# Mutations in a nanobody modelled against Vibrio LuxU

The surface covered by this nanobody (VHH) was a largely helical patch of the Vibrio phosphorelay protein LuxU, made of hydrophobic side chains interspersed with polar ones. All structures and binding effects reported here were computed, not measured.

Target sequence: MAESYLELTKLEQLKVQVGEAMFPTLLGLFKQELNEYREQLVGGDAEQIGRICHAIKGSAPSFGAKPLTQLATEMDLLFKSGRKEELQQQVPQLLEMLSNTEQGVNKLL

Starting nanobody: EVQLVESGGGLVQAGESLRLSCAASGSIEDALLLGWYRQPPGKQREGVAAIFLRRRLWYAESVKGRFAISKANAKNTVYLQMNSLRPEDTAVYYCKVGRSDGAYWGQGTQVTVSS

Here is the predicted structure of the unmutated complex.
């Protein structure tokens, strides 16, 4: 059964490139990043939210985290368009997506 | 296919520094793993330092603060600066490059640190 928050084909490609010995280390780093983003989003202003969304766009695609990447991309656009109230309203959805993506990573560890 | 050649190993005294180089016959710019591993005498190969996803640095706890990994994309070369060397750093050091077309290993370079 395919993992809905993580694209397995992308993860297999990543594992081939980094090797089986280092793949769990890399997943652990990604998991820690996801958790740190959740912590930083609590009480964060629009600038902080925008920086986090930009960081997610840069790193999450390599892990096959497609739903997280799509949401972060939409929110980054809201930030860059100056739509700060709409950006803030999406934070609960982003927090949930980060948690679900982290749970997907945990099943691989 | 990419070939990797390590250089810069040798015999040094504890406290000294060495800089290892890993020259690749192909591009390393888009590699998702640039790594250094070592195999101490009688032990299994272990990870030492890596650049993941072109920018994420990782170090084994035993070398954090003493070793630094870097790269020069234009030279297709990965480096490992090893400072404050200790006898337990004695090992054969290997570089590894993970690209979309495969994972590649060097033949290794010996580092020996005497007390």
């Amino acid at each position: 059964m395919a993992e809905s928050y993580l694209e397995l084909t992308k993860l297999e490609q990543l594992k081939v490139q980094v090797g089986e010995a280092m793949f769990p280390t890399l997943l652990g780093l990604f998991k820690q990043e996801l958790n740190e983003y959740r912590e930083q989003l609590v009480g964060g202003d629009a600038e902080q939210i925008g920086r986090i969304c930009h960081a997610i766009k840069g790193s999450a695609p390599s892990f096959g985290a497609k739903p997280l990447t799509q949401l972060a991309t939409e929110m980054d656009l809201l930030f860059k368009s100056g739509r700060k109230e709409e950006l803030q309203q999406q934070v609960p959805q982003l927090l949930e997506m980060l948690s679900n993506t982290e749970q997907g990573v945990n099943k691989l560890l | 296919e990419v070939q990797l050649v390590e250089s810069g190993g040798g015999l040094v005294q504890a406290g000294e520094s060495l800089r290892l180089s890993c020259a690749a016959s192909g591009s390393i710019e888009d590699a998702l793993l640039l790594g250094w591993y070592r195999q101490p005498p009688g032990k299994q190969r272990e990870g030492v330092a890596a650049i993941f996803l072109r920018r994420r640095l990782w170090y084994a706890e035993s070398v954090k603060g003493r070793f630094a990994i870097s790269k020069a994309n234009a030279k297709n070369t990965v480096y490992l600066q090893m400072n404050s060397l200790r006898p337990e750093d004695t090992a054969v050091y290997y570089c590894k490059v993970g690209r979309s077309d495969g994972a590649y290993w060097g033949q290794g370079t010996q580092v020996t640190v005497s007390s």

Residues were numbered sequentially along each chain, without an antibody scheme. Each trial mutated the best nanobody so far, termed the baseline, and was compared with it.

## 1. Leu33 to Ile

Binder Leu33, in CDR1, rested against target Val18. If it became Ile, binding was predicted to go down. No reliable complex emerged, perhaps because branching next to the backbone fitted this position poorly.

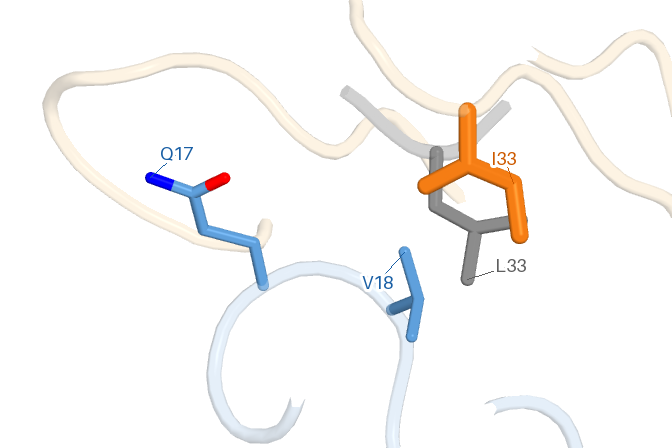
Leu33 to Ile beside target Gln17 and Val18, with the old side chain gray, the new one orange and target residues blue. Here and below, any dashes link polar atoms that lie close in one sampled model; a bond that most other predictions lack is treated as absent in the text.

## 2. Arg55 to His

Binder Arg55, in CDR2, grazed target Gly58 and Ser59. In the computational screen, His was predicted to strengthen binding, and it entered the baseline. It made no persistent target contact, so the contacts did not explain the gain.

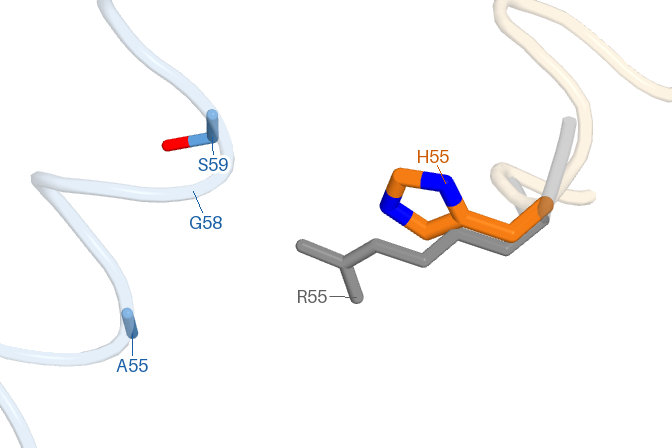
Arg55 to His near target Ala55, Gly58 and Ser59.

## 3. Trp58 to Met and Arg99 to Lys

Binder Trp58, in CDR2, covered target Met22, Thr25 and Leu29, while Arg99, in CDR3, brushed target Gln17. The computed verdict on the pair was a severely impaired binder, with no dependable pose. Losing the broad aromatic ring was a plausible cause, although neither mutation was tested alone.

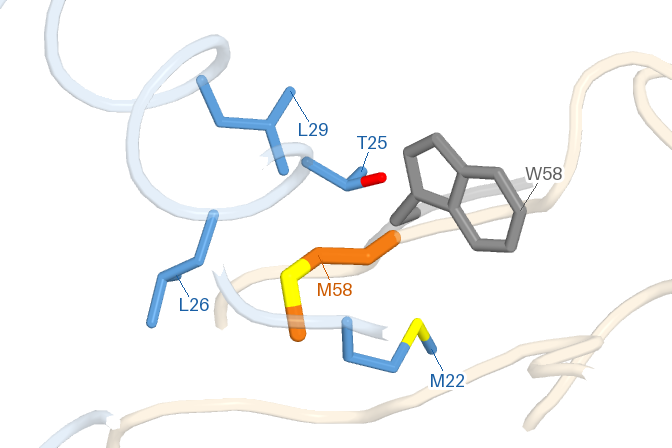
Trp58 to Met with target Met22, Thr25, Leu26 and Leu29.

## 4. Gly102 to Arg

Binder Gly102, in CDR3, had no lasting contact with the target. Compared with the baseline, Arg was predicted to reduce affinity sharply. The variant could not be placed confidently, and no lost contact at this position accounted for that.

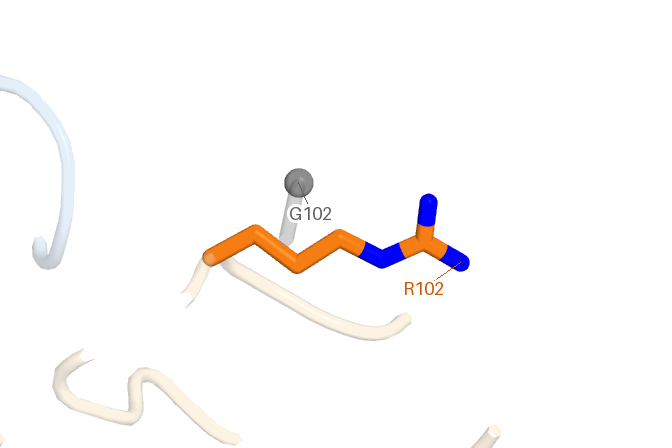
Gly102 to Arg, with no target residue close enough to draw.

## 5. Arg99 to Leu

Binder Arg99 only skimmed target Gln17. With Leu in its place, the complex was expected to be less stable. The pose became uncertain, which so marginal a contact did not readily explain.

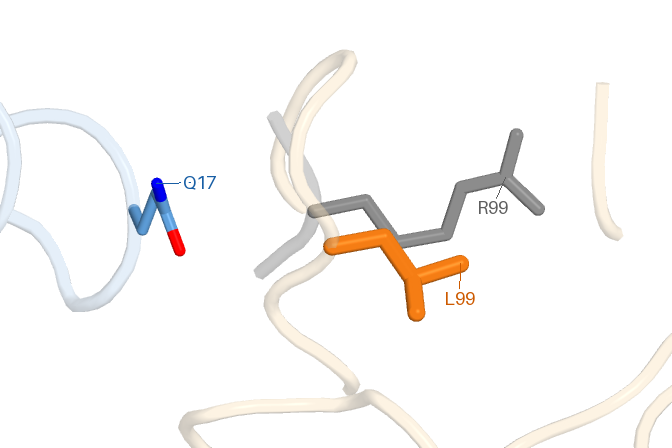
Arg99 to Leu beside target Gln17.

## 6. Leu32 to Lys and Asp101 to Gly

Binder Leu32, in CDR1, leaned on target Gln17, and Asp101, in CDR3, had no regular partner. If both mutations were applied, predicted binding stayed about flat, and neither was retained. Lys32 still lay against Gln17, its hydrocarbon stem presumably standing in for leucine, and Gly101 added no contact.

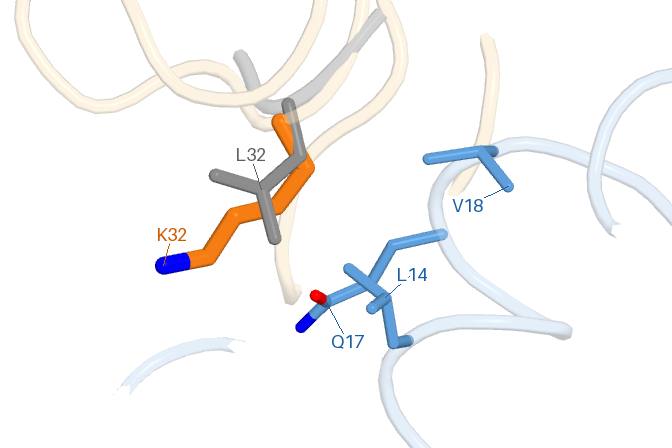
Leu32 to Lys with target Leu14, Gln17 and Val18.

## 7. Leu32 to Lys and Arg56 to Met

Binder Leu32 contacted target Gln17. Arg56, in CDR2, formed a salt bridge with target Glu33 and lay against Ser59 and Phe63. The screen predicted stronger binding for the pair, and both mutations joined the baseline.

Lys32 now met target Leu14 as well as Gln17 and hydrogen-bonded to Ser62. Met56 settled against target Leu29, Phe30, Glu33 and Phe63. Elsewhere, binder Phe52 lost target Thr25, and binder Leu53 lost target Leu26. Burying a flexible, nonpolar side chain among leucine and phenylalanines may have outweighed the salt bridge, though Met56 was not tested alone.

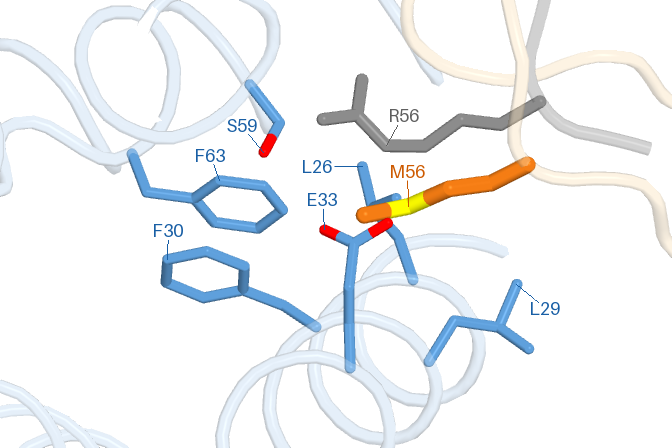
Arg56 to Met among target Leu29, Phe30, Glu33 and Phe63.

## 8. Leu33 to Pro

Binder Leu33 still lay against target Val18. The predicted verdict on Pro was a greatly impaired binder, lacking a credible pose. Proline removes a backbone hydrogen-bond donor and restricts the chain, which may have distorted this end of CDR1.

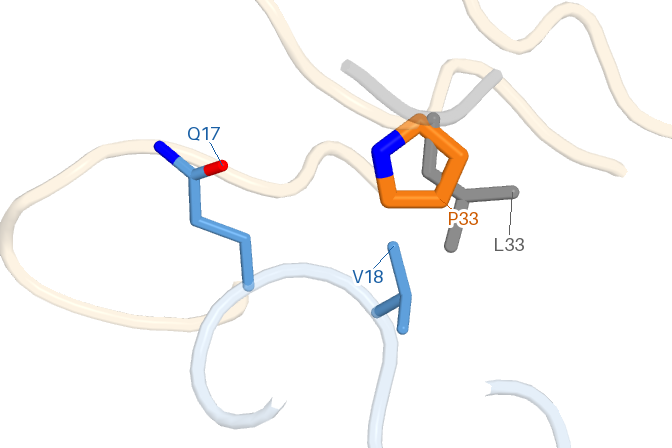
Leu33 to Pro near target Gln17 and Val18.

## 9. Phe52 to Glu, Trp58 to Tyr and Arg99 to Ser

Binder Phe52, in CDR2, sat among target Val18, Met22, Leu26 and Leu29. Trp58 covered target Met22 and Thr25, and Arg99 grazed target Gln17. Relative to the baseline, the combination was predicted to lower affinity greatly. No reliable complex formed. A carboxylate would be costly to bury in this hydrophobic patch, but the other mutations may also have contributed.

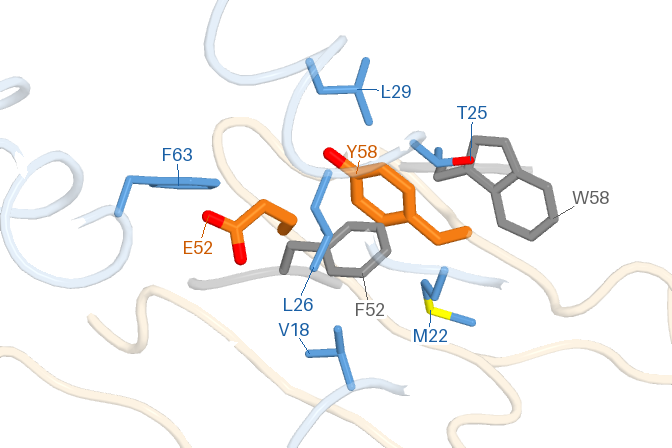
Phe52 to Glu and Trp58 to Tyr with target Val18, Met22, Thr25, Leu26 and Leu29.

## 10. Arg99 to Leu and Ser100 to Asn

Binder Arg99 and Ser100, both in CDR3, lightly touched target Gln17. Assuming both mutations, the modelled complex was about as stable as before, and the baseline stood. Leu99 remained peripheral, while Asn100 hydrogen-bonded to Gln17. That bond may have offset the cost of Leu99 seen in trial 5, although the baseline had since changed.

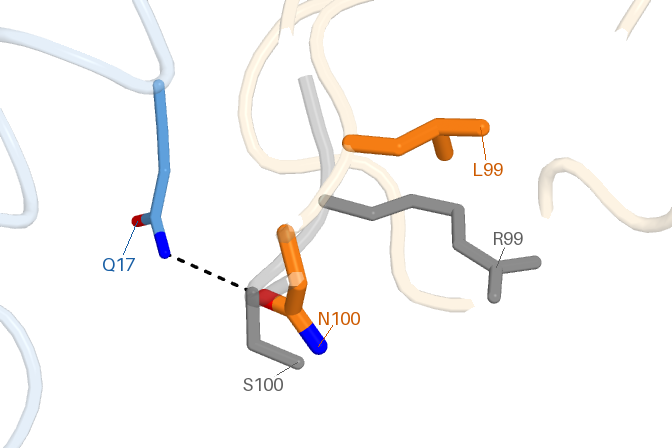
Ser100 to Asn and Arg99 to Leu beside target Gln17.

## 11. Leu33 to Ala, Gly102 to Arg and Ala103 to Pro

Binder Leu33 contacted target Val18, whereas Gly102 and Ala103, in CDR3, made no consistent contact. If these mutations were combined, predicted binding fell. Ala33 still met Val18, and Arg102 and Pro103 stayed clear of the target. The small methyl group probably buried less surface than leucine, though its effect was not isolated.

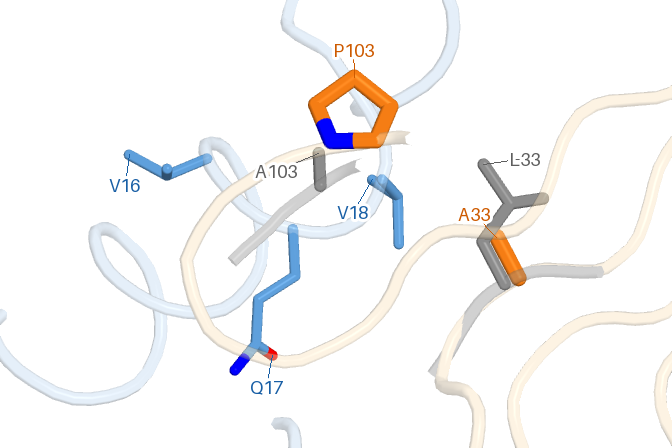
Leu33 to Ala and Ala103 to Pro with target Val16, Gln17 and Val18.

## 12. Leu33 to Val and His55 to Arg

Binder Leu33 rested on target Val18, and His55 by now hydrogen-bonded to target Glu33. In the screen, the pair was predicted to weaken binding considerably. Val33 kept the Val18 contact, and Arg55 formed a salt bridge with target Glu33 and a hydrogen bond to Ser59, but binder Lys32 lost target Leu14. Trials 1 and 2 suggested that both mutations contributed: Val branches like Ile, and Arg55 had already scored below His.

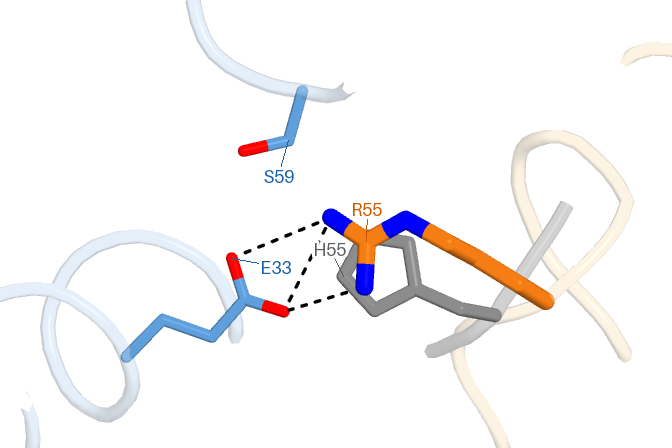
His55 to Arg with target Glu33 and Ser59.

## 13. Phe52 to Asn and Trp58 to Tyr

Binder Phe52 and Trp58 together covered the target from Val18 to Leu29, sharing Met22. The computed verdict on this variant was a much poorer binder, with no trustworthy pose. Smaller, more polar side chains probably covered this nonpolar surface inadequately.

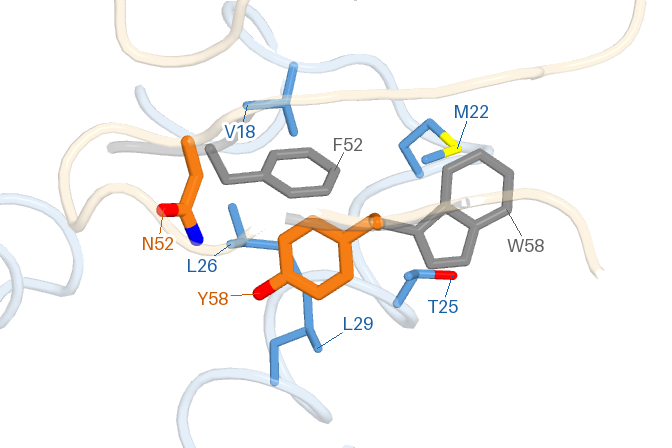
Phe52 to Asn and Trp58 to Tyr, laid onto the baseline's pose, with target Val18, Met22, Thr25, Leu26 and Leu29.

## 14. Leu33 to Met, Asp101 to Gly and Ala103 to Pro

Binder Leu33 lay on target Val18, while Asp101 and Ala103 lacked stable partners. Compared with the baseline, the combination was predicted to enhance affinity, and it was carried forward whole. Met33 reached target Met22 as well as Val18, Pro103 brushed target Val16 and Gln17, and Gly101 remained unengaged. Methionine's unbranched length plausibly extended the hydrophobic packing, but the CDR3 mutations may have shared the credit.

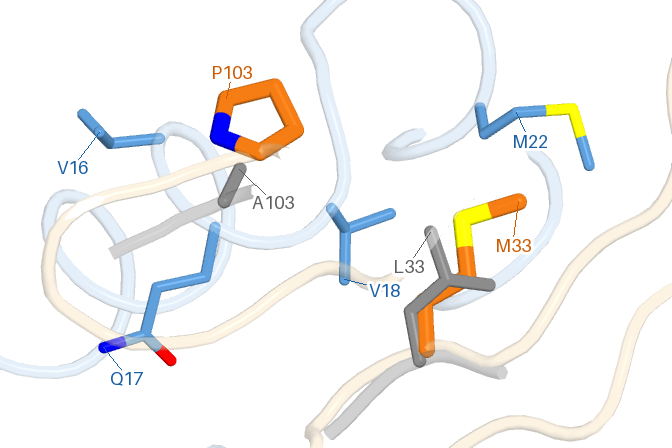
Leu33 to Met and Ala103 to Pro with target Val16, Gln17, Val18 and Met22.

## 15. Gly102 to Glu

Binder Gly102 now grazed target Val16. With Glu there, the complex was predicted to be about equally stable, and the mutation was not kept. Glu102 also only grazed Val16. The backbones of binder Arg99 and Ser100 gained hydrogen bonds to target Gln17, without a clear net benefit.

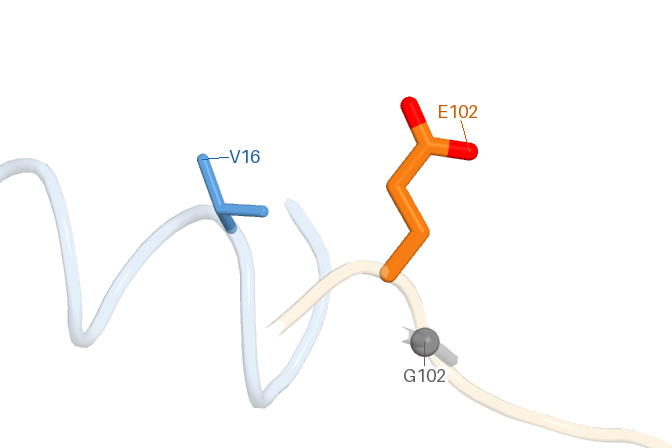
Gly102 to Glu near target Val16.

## 16. Arg54 to Gly and Gly102 to Arg

Binder Arg54, in CDR2, had no sustained target contact, and Gly102 brushed target Val16. If both were mutated, binding was predicted to rise, and the pair entered the baseline.

Gly54 stayed out of contact, and Arg102 skimmed target Val16 and Gln17. The backbones of binder Ser100 and Gly101 hydrogen-bonded to Gln17, and framework Tyr37 came against target Met22. The gain may have reflected repositioned loops. Given trial 4, the effect of Arg102 apparently depended on context, such as the Gly101 and Pro103 now flanking it or the accompanying Gly54.

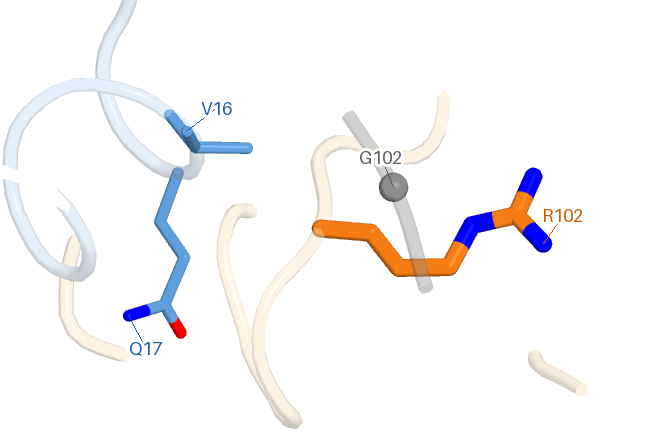
Gly102 to Arg beside target Val16 and Gln17.

## 17. Met33 to Glu and Arg99 to Leu

Binder Met33 spanned target Val18 and Met22, and Arg99 lightly touched target Gln17. The screen predicted weaker binding for the pair. Glu33 of the binder only brushed target Gln17 and Val18, while Leu99 stayed marginal. A charged group probably suited this nonpolar site poorly, although Leu99 had also been unfavorable alone.

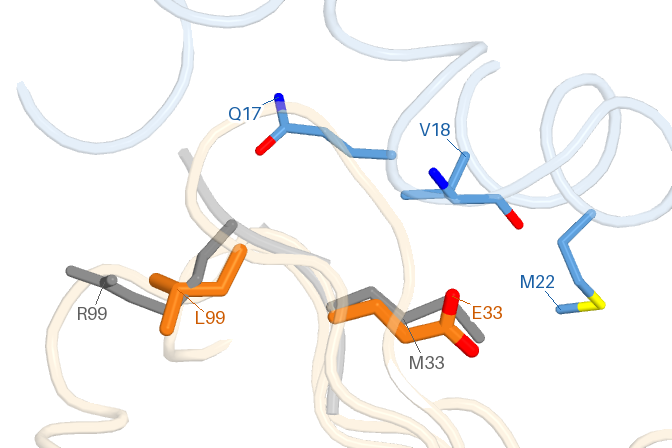
Met33 to Glu and Arg99 to Leu with target Gln17, Val18 and Met22.

## 18. Phe52 to Ile and Gly98 to Leu

Binder Phe52 nestled among target Val18, Met22, Leu26 and Leu29, and Gly98, in CDR3, grazed target Gln17. The predicted verdict was a heavily impaired binder.

Ile52 retained only target Leu26. Leu98 pressed on target Gln17 and binder His55 on target Glu33, but binder Lys32 lost target Leu14 and Gln17, and the Ser100 backbone bond disappeared. Ile may have been too small to replace the ring, or Leu98 may have crowded its neighbors away from Gln17.

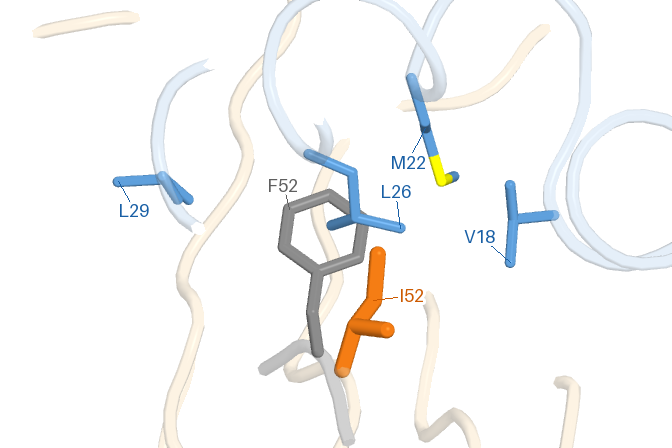
Phe52 to Ile with target Val18, Met22, Leu26 and Leu29.

## Final design and target preferences

The best design came from trial 16. It differed from the start by Lys32, Met33, Gly54, His55, Met56, Gly101, Arg102 and Pro103, had a confidently modelled interface, and was predicted to bind far better.

Final nanobody: EVQLVESGGGLVQAGESLRLSCAASGSIEDAKMLGWYRQPPGKQREGVAAIFLGHMLWYAESVKGRFAISKANAKNTVYLQMNSLRPEDTAVYYCKVGRSGRPYWGQGTQVTVSS

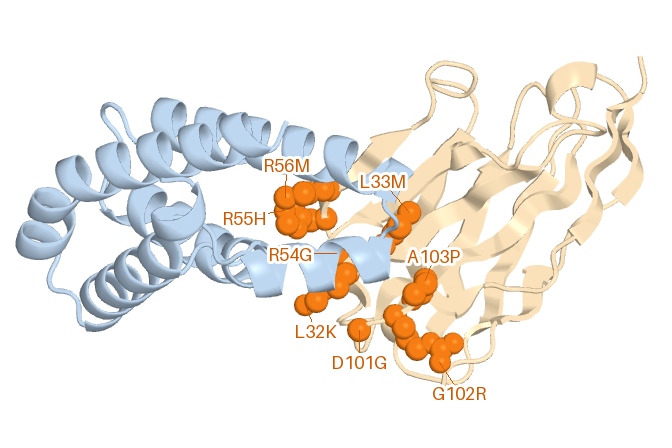
The final complex, with the target pale blue, the binder pale orange and side chains differing from the start as orange spheres.

The predictions favored a hydrophobic center. Binder Phe52 and Trp58 supplied aromatic cover for target Val18, Met22, Thr25, Leu26 and Leu29, helped by Met33 and Tyr37. Binder Met56 reached target Leu29, Phe30 and Phe63, and Leu53 lay against target Ser59, Ser62 and Phe63.

At the rim, the favored design used hydrogen bonds: binder Lys32 to target Ser62, His55 to target Glu33, Lys96 to the backbone of target Val18, and the Ser100 and Gly101 backbones to target Gln17. Binder Pro103 rested on target Val16.

The predictions argued against replacing binder Phe52 or Trp58, though these were only changed alongside other residues. At binder position 33 they favored Met or Leu over short, β-branched or charged side chains and proline. Arginine at binder positions 55 and 56 was best avoided, even though it could form a salt bridge with target Glu33.